# Editing a minibinder against a Clostridium Uma2 family endonuclease

Target, a Uma2 family endonuclease or possibly one domain of it: MMMMCPASNLHRIIVHYIFNELLDQTDSANNVGSEATRIDVNYILKNPNKKYKYLEPDVFAGGDLLWKGEILVSAPELVVEVLSFTTAKYDRTEKMDLYKSIGVKEYILVSQDGSVELYNLENDNYRDYIKIDNIFKSNYLNITLDFDKIFTLVKNKFN

Starting binder, 65 residues: MSDDEIELTEEEIARVLGRLIKVMTDPKASPGYKRRYYKQRMKNVSPGVREMAAEIVAAIEAAQQ

Structure prediction before any mutation:
């Protein structure tokens, strides 16, 4: 009983438009990415004898990111996860803890209804989120995300 | 829609191809990154857009040899 739902298409389209905005603003494609990029958590934490642990962010951006082949071996400053009904709990718990542990500075959760939550890393912790109304301006990267623009583009693809 | 293809306006096509050129000519982007980007971005475009993209990539690769 596999659910073919607009939500899975919606997730993909939101991810693509956010990534497009980052790609348009970066000085190098090497510093932004989306889907199917693995982050090697144990490499970053210097835990060589642990089981392999990978993160696959929906969208990410950083400065001077380090790669080993197709694997990202440094923590991006910015990660964006687009919530789905089935993954929202994981994104707010275990995945969030992993991003915190590797030092991701700005963790953004985007709901498919358009709400946006920002978690800033402060003293090695993500405290209470800040609700983003429209504009997110990174404190670490020369990147601005206009979520009203992004969701308008998304909406136009489904009309 | 009968398949995963998304219809793009002329402006959207220009932006898709412009971004492709930006990635494929970026000296800091590894060959693996470029292959992954191409695969992901060409997955849901029309055959016509895919053919234009293939021609652009071939030209870039020839110029880089």
């Amino acid at each position: 009983m596999m659910m073919m739902c607009p939500a899975s298409n919606l997730h993909r389209i939101i991810v693509h438009y956010i990534f497009n905005e980052l790609l348009d603003q970066t000085d190098s494609a090497n510093n932004v990415g989306s889907e199917a990029t693995r982050i090697d958590v144990n490499y970053i934490l210097k835990n060589p004898n642990k089981k392999y642990k990978y993160l696959e962010p929906d969208v990410f951006a950083g400065g001077d990111l380090l790669w080993k082949g197709e694997i990202l071996v440094s923590a991006p400053e910015l990660v964006v996860e687009v919530l789905s009904f089935t993954t929202a709990k994981y994104d707010r718990t275990e995945k969030m803890d992993l991003y915190k542990s590797i030092g991701v500075k700005e963790y953004i959760l985007v709901s498919q209804d358009g709400s946006v939550e920002l978690y800033n890393l402060e003293n090695d912790n993500y405290r209470d989120y800040i609700k983003i109304d429209n504009i997110f301006k990174s404190n670490y990267l020369n990147i601005t995300l206009d979520f009203d623009k992004i969701f308008t583009l998304v909406k136009n693809k489904f009309n | 829609m009968s398949d995963d293809e998304i219809e793009l306006t002329e402006e959207e096509i220009a932006r898709v191809l412009g971004r492709l050129i930006k990635v494929m000519t970026d000296p800091k982007a590894s060959p693996g990154y470029k292959r992954r980007y191409y695969k992901q971005r060409m997955k849901n475009v029309s055959p016509g857009v895919r053919e234009m993209a293939a021609e652009i990539v071939a030209a870039i690769e020839a110029a880089q040899q």

The target site centers on a helical stretch carrying Arg12, His16, Tyr17, Phe19, Asn20, Leu23 and Asp24. It also includes loop residues Ala29, Asn30, Glu35, Trp67 and Glu70, strand residue Ser34, and Lys157 near the C-terminus.

All structures and outcomes here are computed predictions, with no binding measured. The starting binder, which cannot be placed reliably on the target, serves as the initial working design.

## R19S+Y33F

The R19S+Y33F variant is predicted to bind about as well as the start. It removes a charge from the binder's first helix and a hydroxyl from its second, but the pose remains too uncertain to interpret. Neither edit is kept.

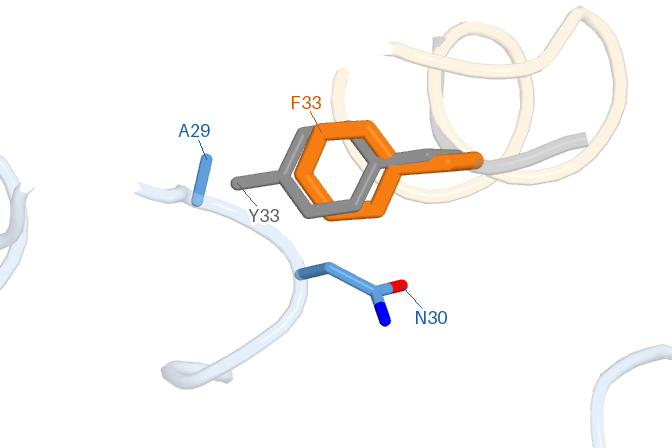
Y33F near target Ala29 and Asn30, with the old binder overlaid on the new pose, the old side chain gray, the new one orange and target residues blue. Only one of the repeated predictions is pictured each time, with dashes for its possible hydrogen bonds; the text goes by what most predictions agree on, which may be fewer bonds.

## K22R+Y33S

With K22R+Y33S, the binder's predicted grip tightens greatly. A defined pose appears: binder Arg22 hydrogen-bonds to the backbone of target Leu23, while binder Ser33 nestles against target Ala29 and Asn30, hydrogen-bonding to the latter. A small polar residue may fit this loop where an aromatic ring cannot, though either edit could be responsible. This becomes the working design.

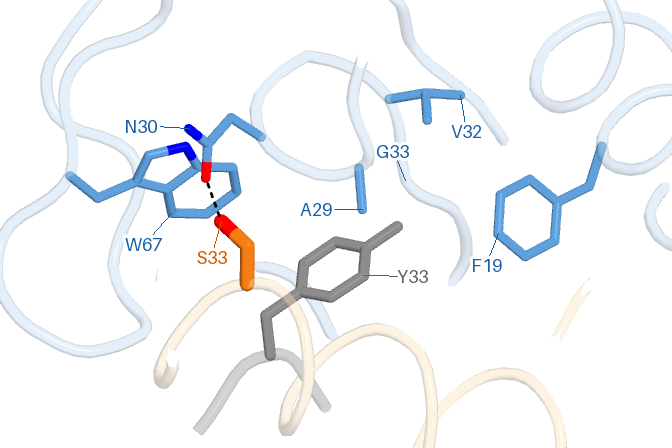
Y33S with target Phe19, Ala29, Asn30 and Trp67.

## I6M+R41K

For I6M+R41K, predicted binding is much weaker than for the working design, and the pose becomes unreliable. Before the edits, binder Ile6 rests against target Arg12, Ile13 and His16, and binder Arg41 meets target Phe19 and hydrogen-bonds to Asn20. Losing either the branched shape or the guanidinium group could matter. Both edits are dropped.

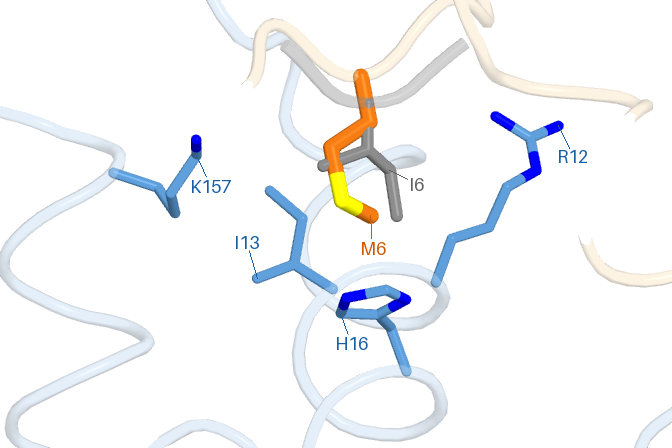
I6M with target Arg12, Ile13, His16 and Lys157.

## N44V

N44V pushes predicted binding upward. In the binder's second helix, Asn44 lies against target Arg12, whereas valine only grazes Arg12 and His16, so direct contact hardly explains the gain. The helix may seat better: binder Gln40 gains a hydrogen bond to the target's Glu35 backbone and binder Arg41 one to target His16, although binder Lys43 loses its salt bridge to target Glu35. N44V joins the working design.

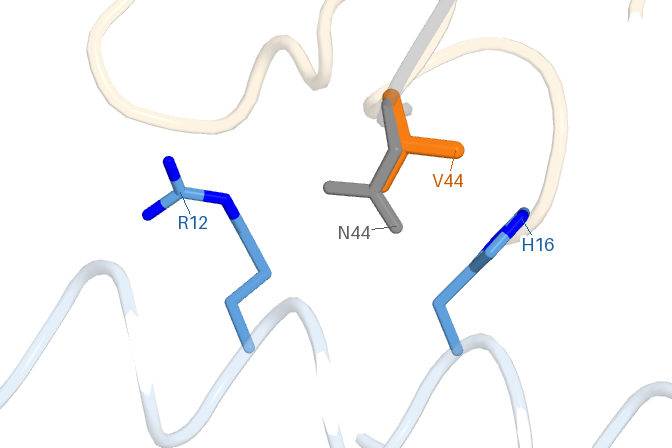
N44V with target Arg12 and His16.

## E7W+R19K

The E7W+R19K variant is expected to bind far worse, and its pose shifts. Binder Arg19 lies along target Asn20 and Leu23 and forms a salt bridge with Asp24; lysine loses that bridge and reaches toward target Thr26. The backbone hydrogen bond from binder position 7 moves from target Lys157 to Tyr17, and binder Glu12 loses its own bond to that tyrosine. Either edit could drive the shift, and neither is kept.

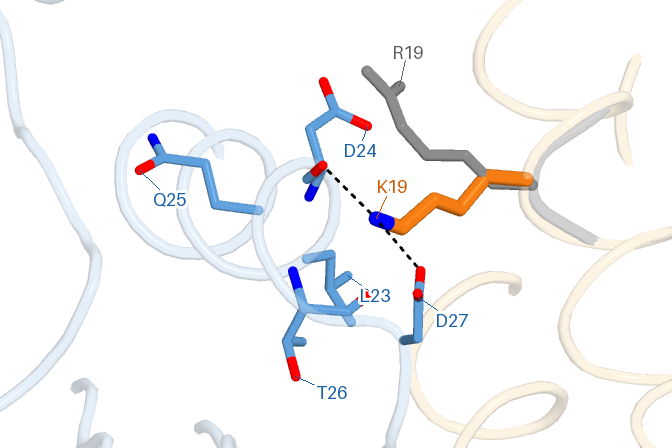
R19K with target Leu23, Asp24 and Thr26, the old binder overlaid on the new pose.

## Y37V+R41N

Y37V+R41N tightens the modelled grip. Binder Tyr37 spans target Phe19 and Leu23, while valine touches only Leu23. Binder Asn41 keeps arginine's hydrogen bond to target Asn20 but gives up His16 and Phe19. Meanwhile, binder Gln40 settles against target Phe19, and binder Arg22 trades its backbone contact for a salt bridge with target Asp24. Smaller side chains may let the second helix fit more snugly. The pair enters the working design, with the credit unassigned.

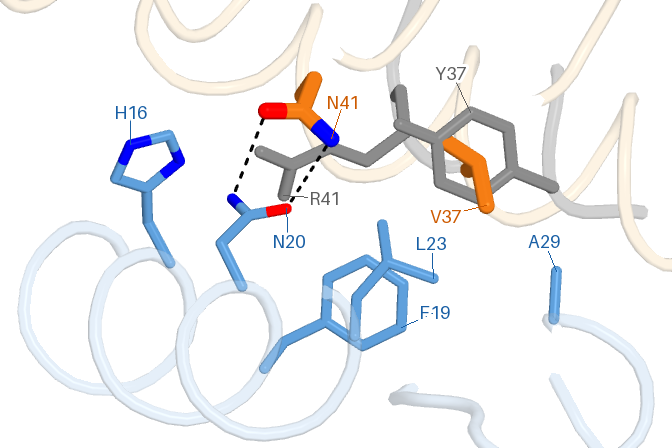
Y37V and R41N with target His16, Phe19, Asn20 and Leu23.

## A29N

With A29N, predicted binding is essentially unchanged. Alanine in this binder loop just brushes target Asn30; asparagine hydrogen-bonds to target Ser28 and the target's Ala29 backbone. Exposed bonds like these may merely replace bonds to water. The edit is not adopted.

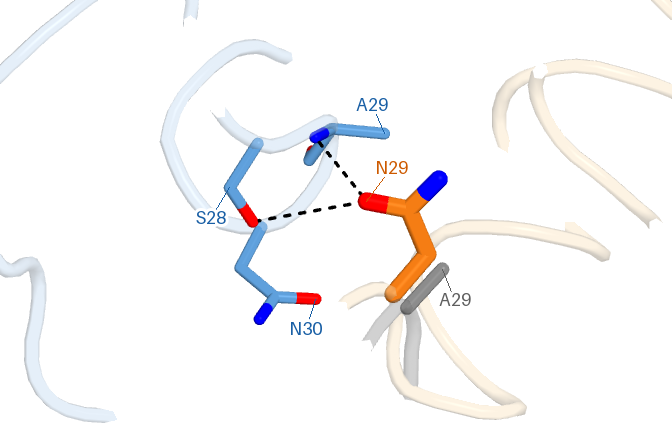
A29N with target Ser28, Ala29 and Asn30.

## M1V+Q40L

M1V+Q40L moves computed binding downward. Binder position 1 makes no lasting contact with either side chain. At binder position 40, leucine still lies against target Phe19 and Ser34 but cannot make glutamine's hydrogen bond to Ser34, a plausible cost. The pair is discarded.

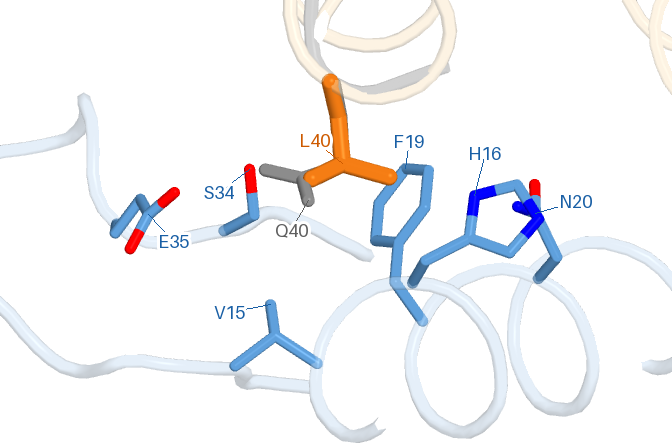
Q40L with target His16, Phe19, Ser34 and Glu35.

## E7L+Q40L

The E7L+Q40L variant is predicted to bind worse. Binder position 7 goes from a backbone hydrogen bond with target Lys157 to a glancing contact. Binder Leu40 adds contact with target His16 but again lacks the bond to Ser34. Neither edit is kept.

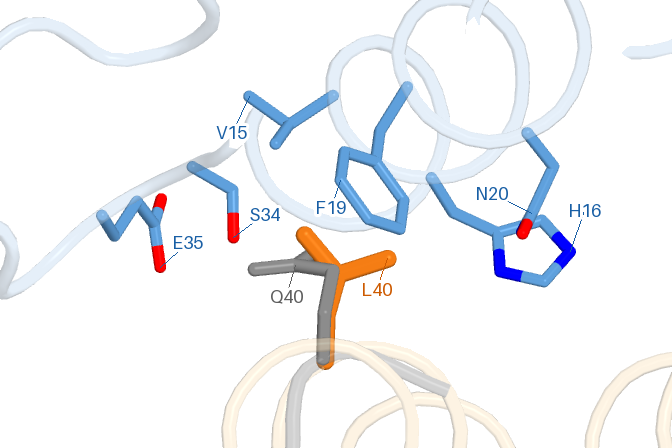
Q40L with target Val15, His16, Phe19 and Ser34.

## E7L

E7L alone leaves the predicted grip about where it is. This time the hydrogen bond to target Lys157 survives, which makes sense for a bond formed by the binder's backbone. That points to Q40L as the liability in the preceding design. The working design keeps Glu7.

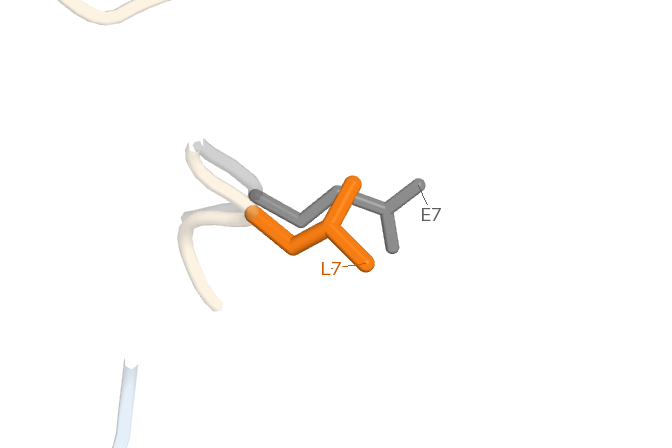
E7L, with no target residue close enough to draw.

## M1V

For M1V, computed binding is level with the working design. Methionine has no stable partner, and valine only skims target Asn9. The loss with M1V+Q40L therefore also appears to come from Q40L. M1V is not carried forward.

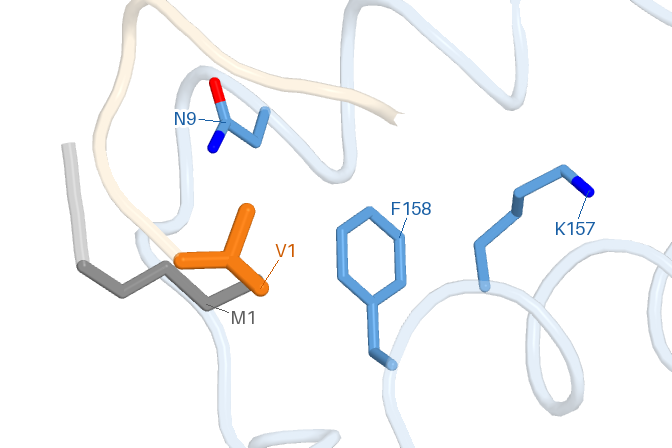
M1V with target Asn9, Lys157 and Phe158.

## R22W+A29T

R22W+A29T barely moves predicted binding. Binder position 22 exchanges its salt bridge with target Asp24 for contact with target Leu23 and Ala29, while binder Thr29 stays marginal to the interface. Binder Arg15 picks up a bridge to target Asp24, which may compensate. The working design stands.

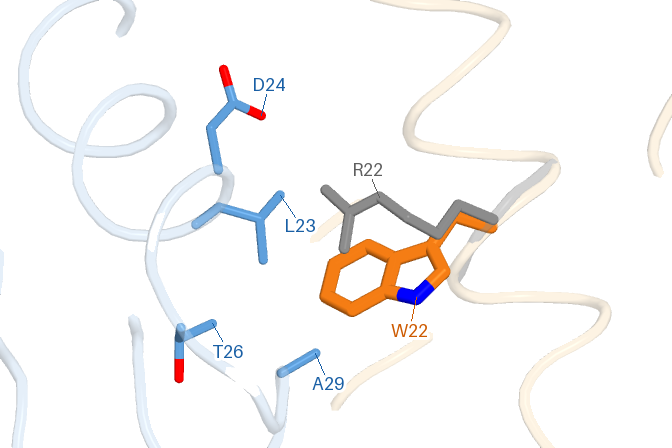
R22W with target Leu23, Asp24, Thr26 and Ala29.

## T9D+Q40L

The T9D+Q40L variant is expected to bind less well. Binder position 9 only grazes target Lys157, even as a negatively charged aspartate. Binder Leu40 once more lacks the hydrogen bond to target Ser34, the likelier cause, though T9D is not tested alone. Both edits are dropped.

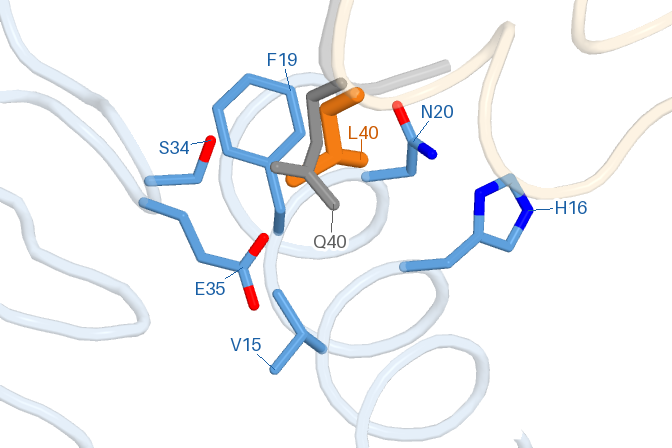
Q40L with target Phe19, Ser34 and Glu35.

## E12D+V23Y

E12D+V23Y greatly loosens the modelled grip. In the binder's first helix, Glu12 hydrogen-bonds to target Tyr17 and forms a salt bridge with Lys157. Aspartate has the same charge but is a carbon shorter and scarcely reaches either. At binder position 23, valine's contact with target Ala29 gives way to tyrosine's with Leu23, which may also contribute. The pair is rejected.

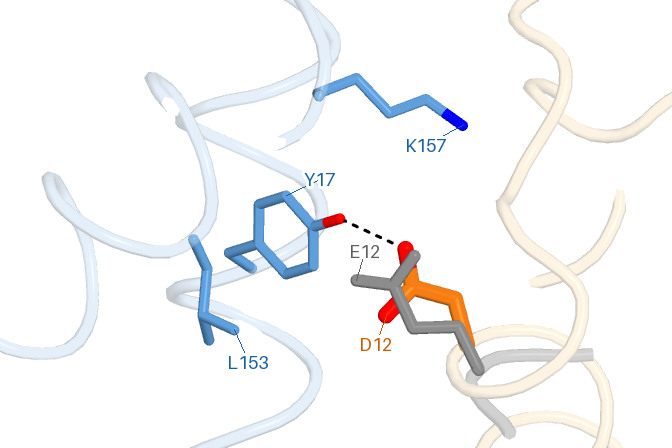
E12D with target Tyr17, Leu153 and Lys157.

## E12T

With E12T, predicted binding falls far below that of the working design. Short, neutral threonine loses both target Tyr17 and Lys157 and finds no lasting replacement. This isolates the importance of binder Glu12 and, together with the aspartate design, suggests that reach matters as well as charge. Glu12 stays.

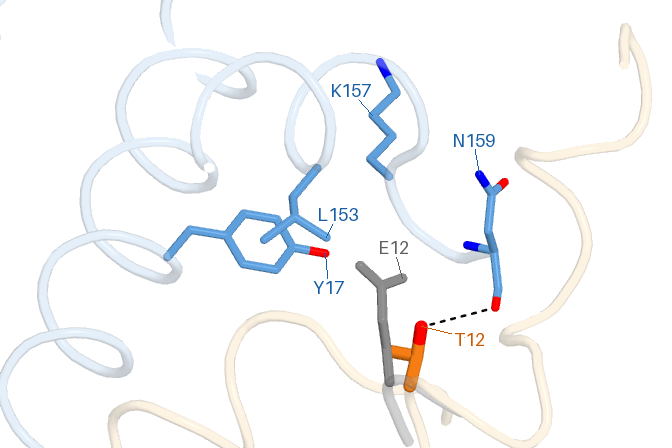
E12T with target Tyr17, Leu153, Lys157 and Asn159.

## M1D+V37L

M1D+V37L pushes predicted binding down. Binder position 1 remains without a steady partner. Binder Leu37 meets target Phe19 and Ala29 in place of valine's Leu23, and binder Gln40 loses its hydrogen bond to target Ser34. The larger side chain may unseat the helix, although the added aspartate cannot be excluded as a cause. Neither edit is kept.

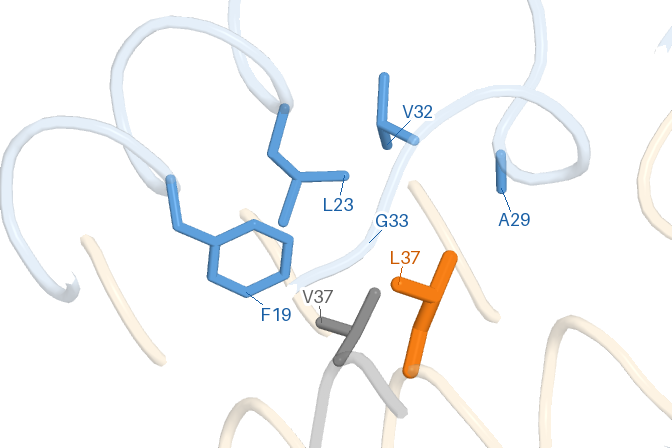
V37L with target Phe19, Leu23, Ala29 and Val32.

## M1F+R35M

The M1F+R35M variant is predicted to bind about equally well. Binder Phe1 finds no stable contact, and binder Met35 gives up arginine's salt bridge with target Glu70. That bridge seems dispensable, perhaps because binder Arg36 also pairs with Glu70. The working design is unchanged.

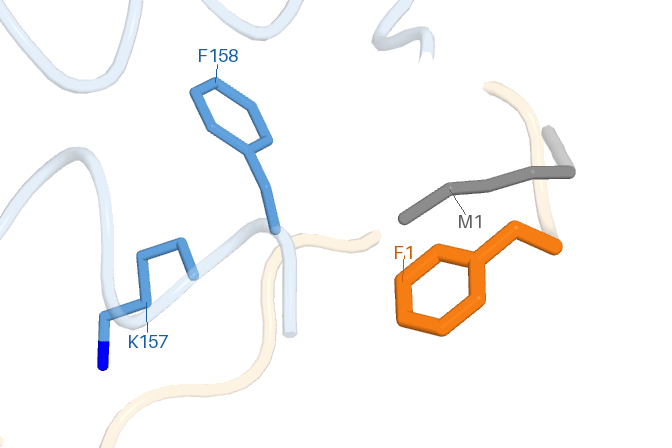
M1F with target Lys157 and Phe158.

## A29V

A29V keeps the computed grip much as it is. Where alanine brushes target Asn30, valine leans on target Ala29, but binder Ser33 loses its contact with that residue. This may be an even exchange, and the edit is not adopted.

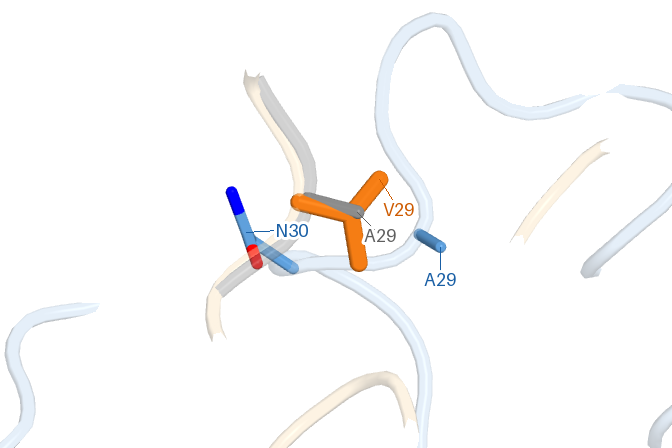
A29V with target Ala29 and Asn30.

## What the target wants from a binder

The best design carries K22R, Y33S, Y37V, R41N and N44V. It is predicted to bind far better than the start, with a confidently modelled interface.

Its sequence: MSDDEIELTEEEIARVLGRLIRVMTDPKASPGSKRRVYKQNMKVVSPGVREMAAEIVAAIEAAQQ

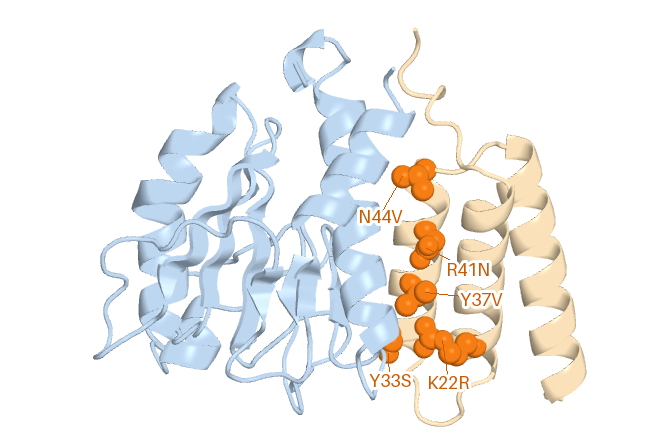
The final complex, with the target pale blue, the binder pale orange and side chains that differ from the start as orange spheres.

The predictions most clearly favor two polar anchors on the binder: a long acidic side chain at position 12 for target Tyr17 and Lys157, and glutamine at 40 to lie against target Phe19 while hydrogen-bonding to Ser34. They disfavor shortening the former or making the latter hydrophobic.

Along the binder's second helix, they favor compact residues: Ser33 at target Asn30, Val37 at Leu23, Asn41 at Asn20, and Val44, which in the final model rests against target Arg12, Ile13 and His16. Of these, only Val44 is tested alone. Larger residues at binder positions 33 and 37 seem best avoided.

Binder Ile6, against target Asn9 and Ile13, and binder Arg19, paired with target Asp24, look worth keeping, though both are only edited in pairs. Binder positions 1, 22, 29 and 35 appear tolerant, and position 7 accepts leucine. Extra contacts at these positions bring no clear predicted gain.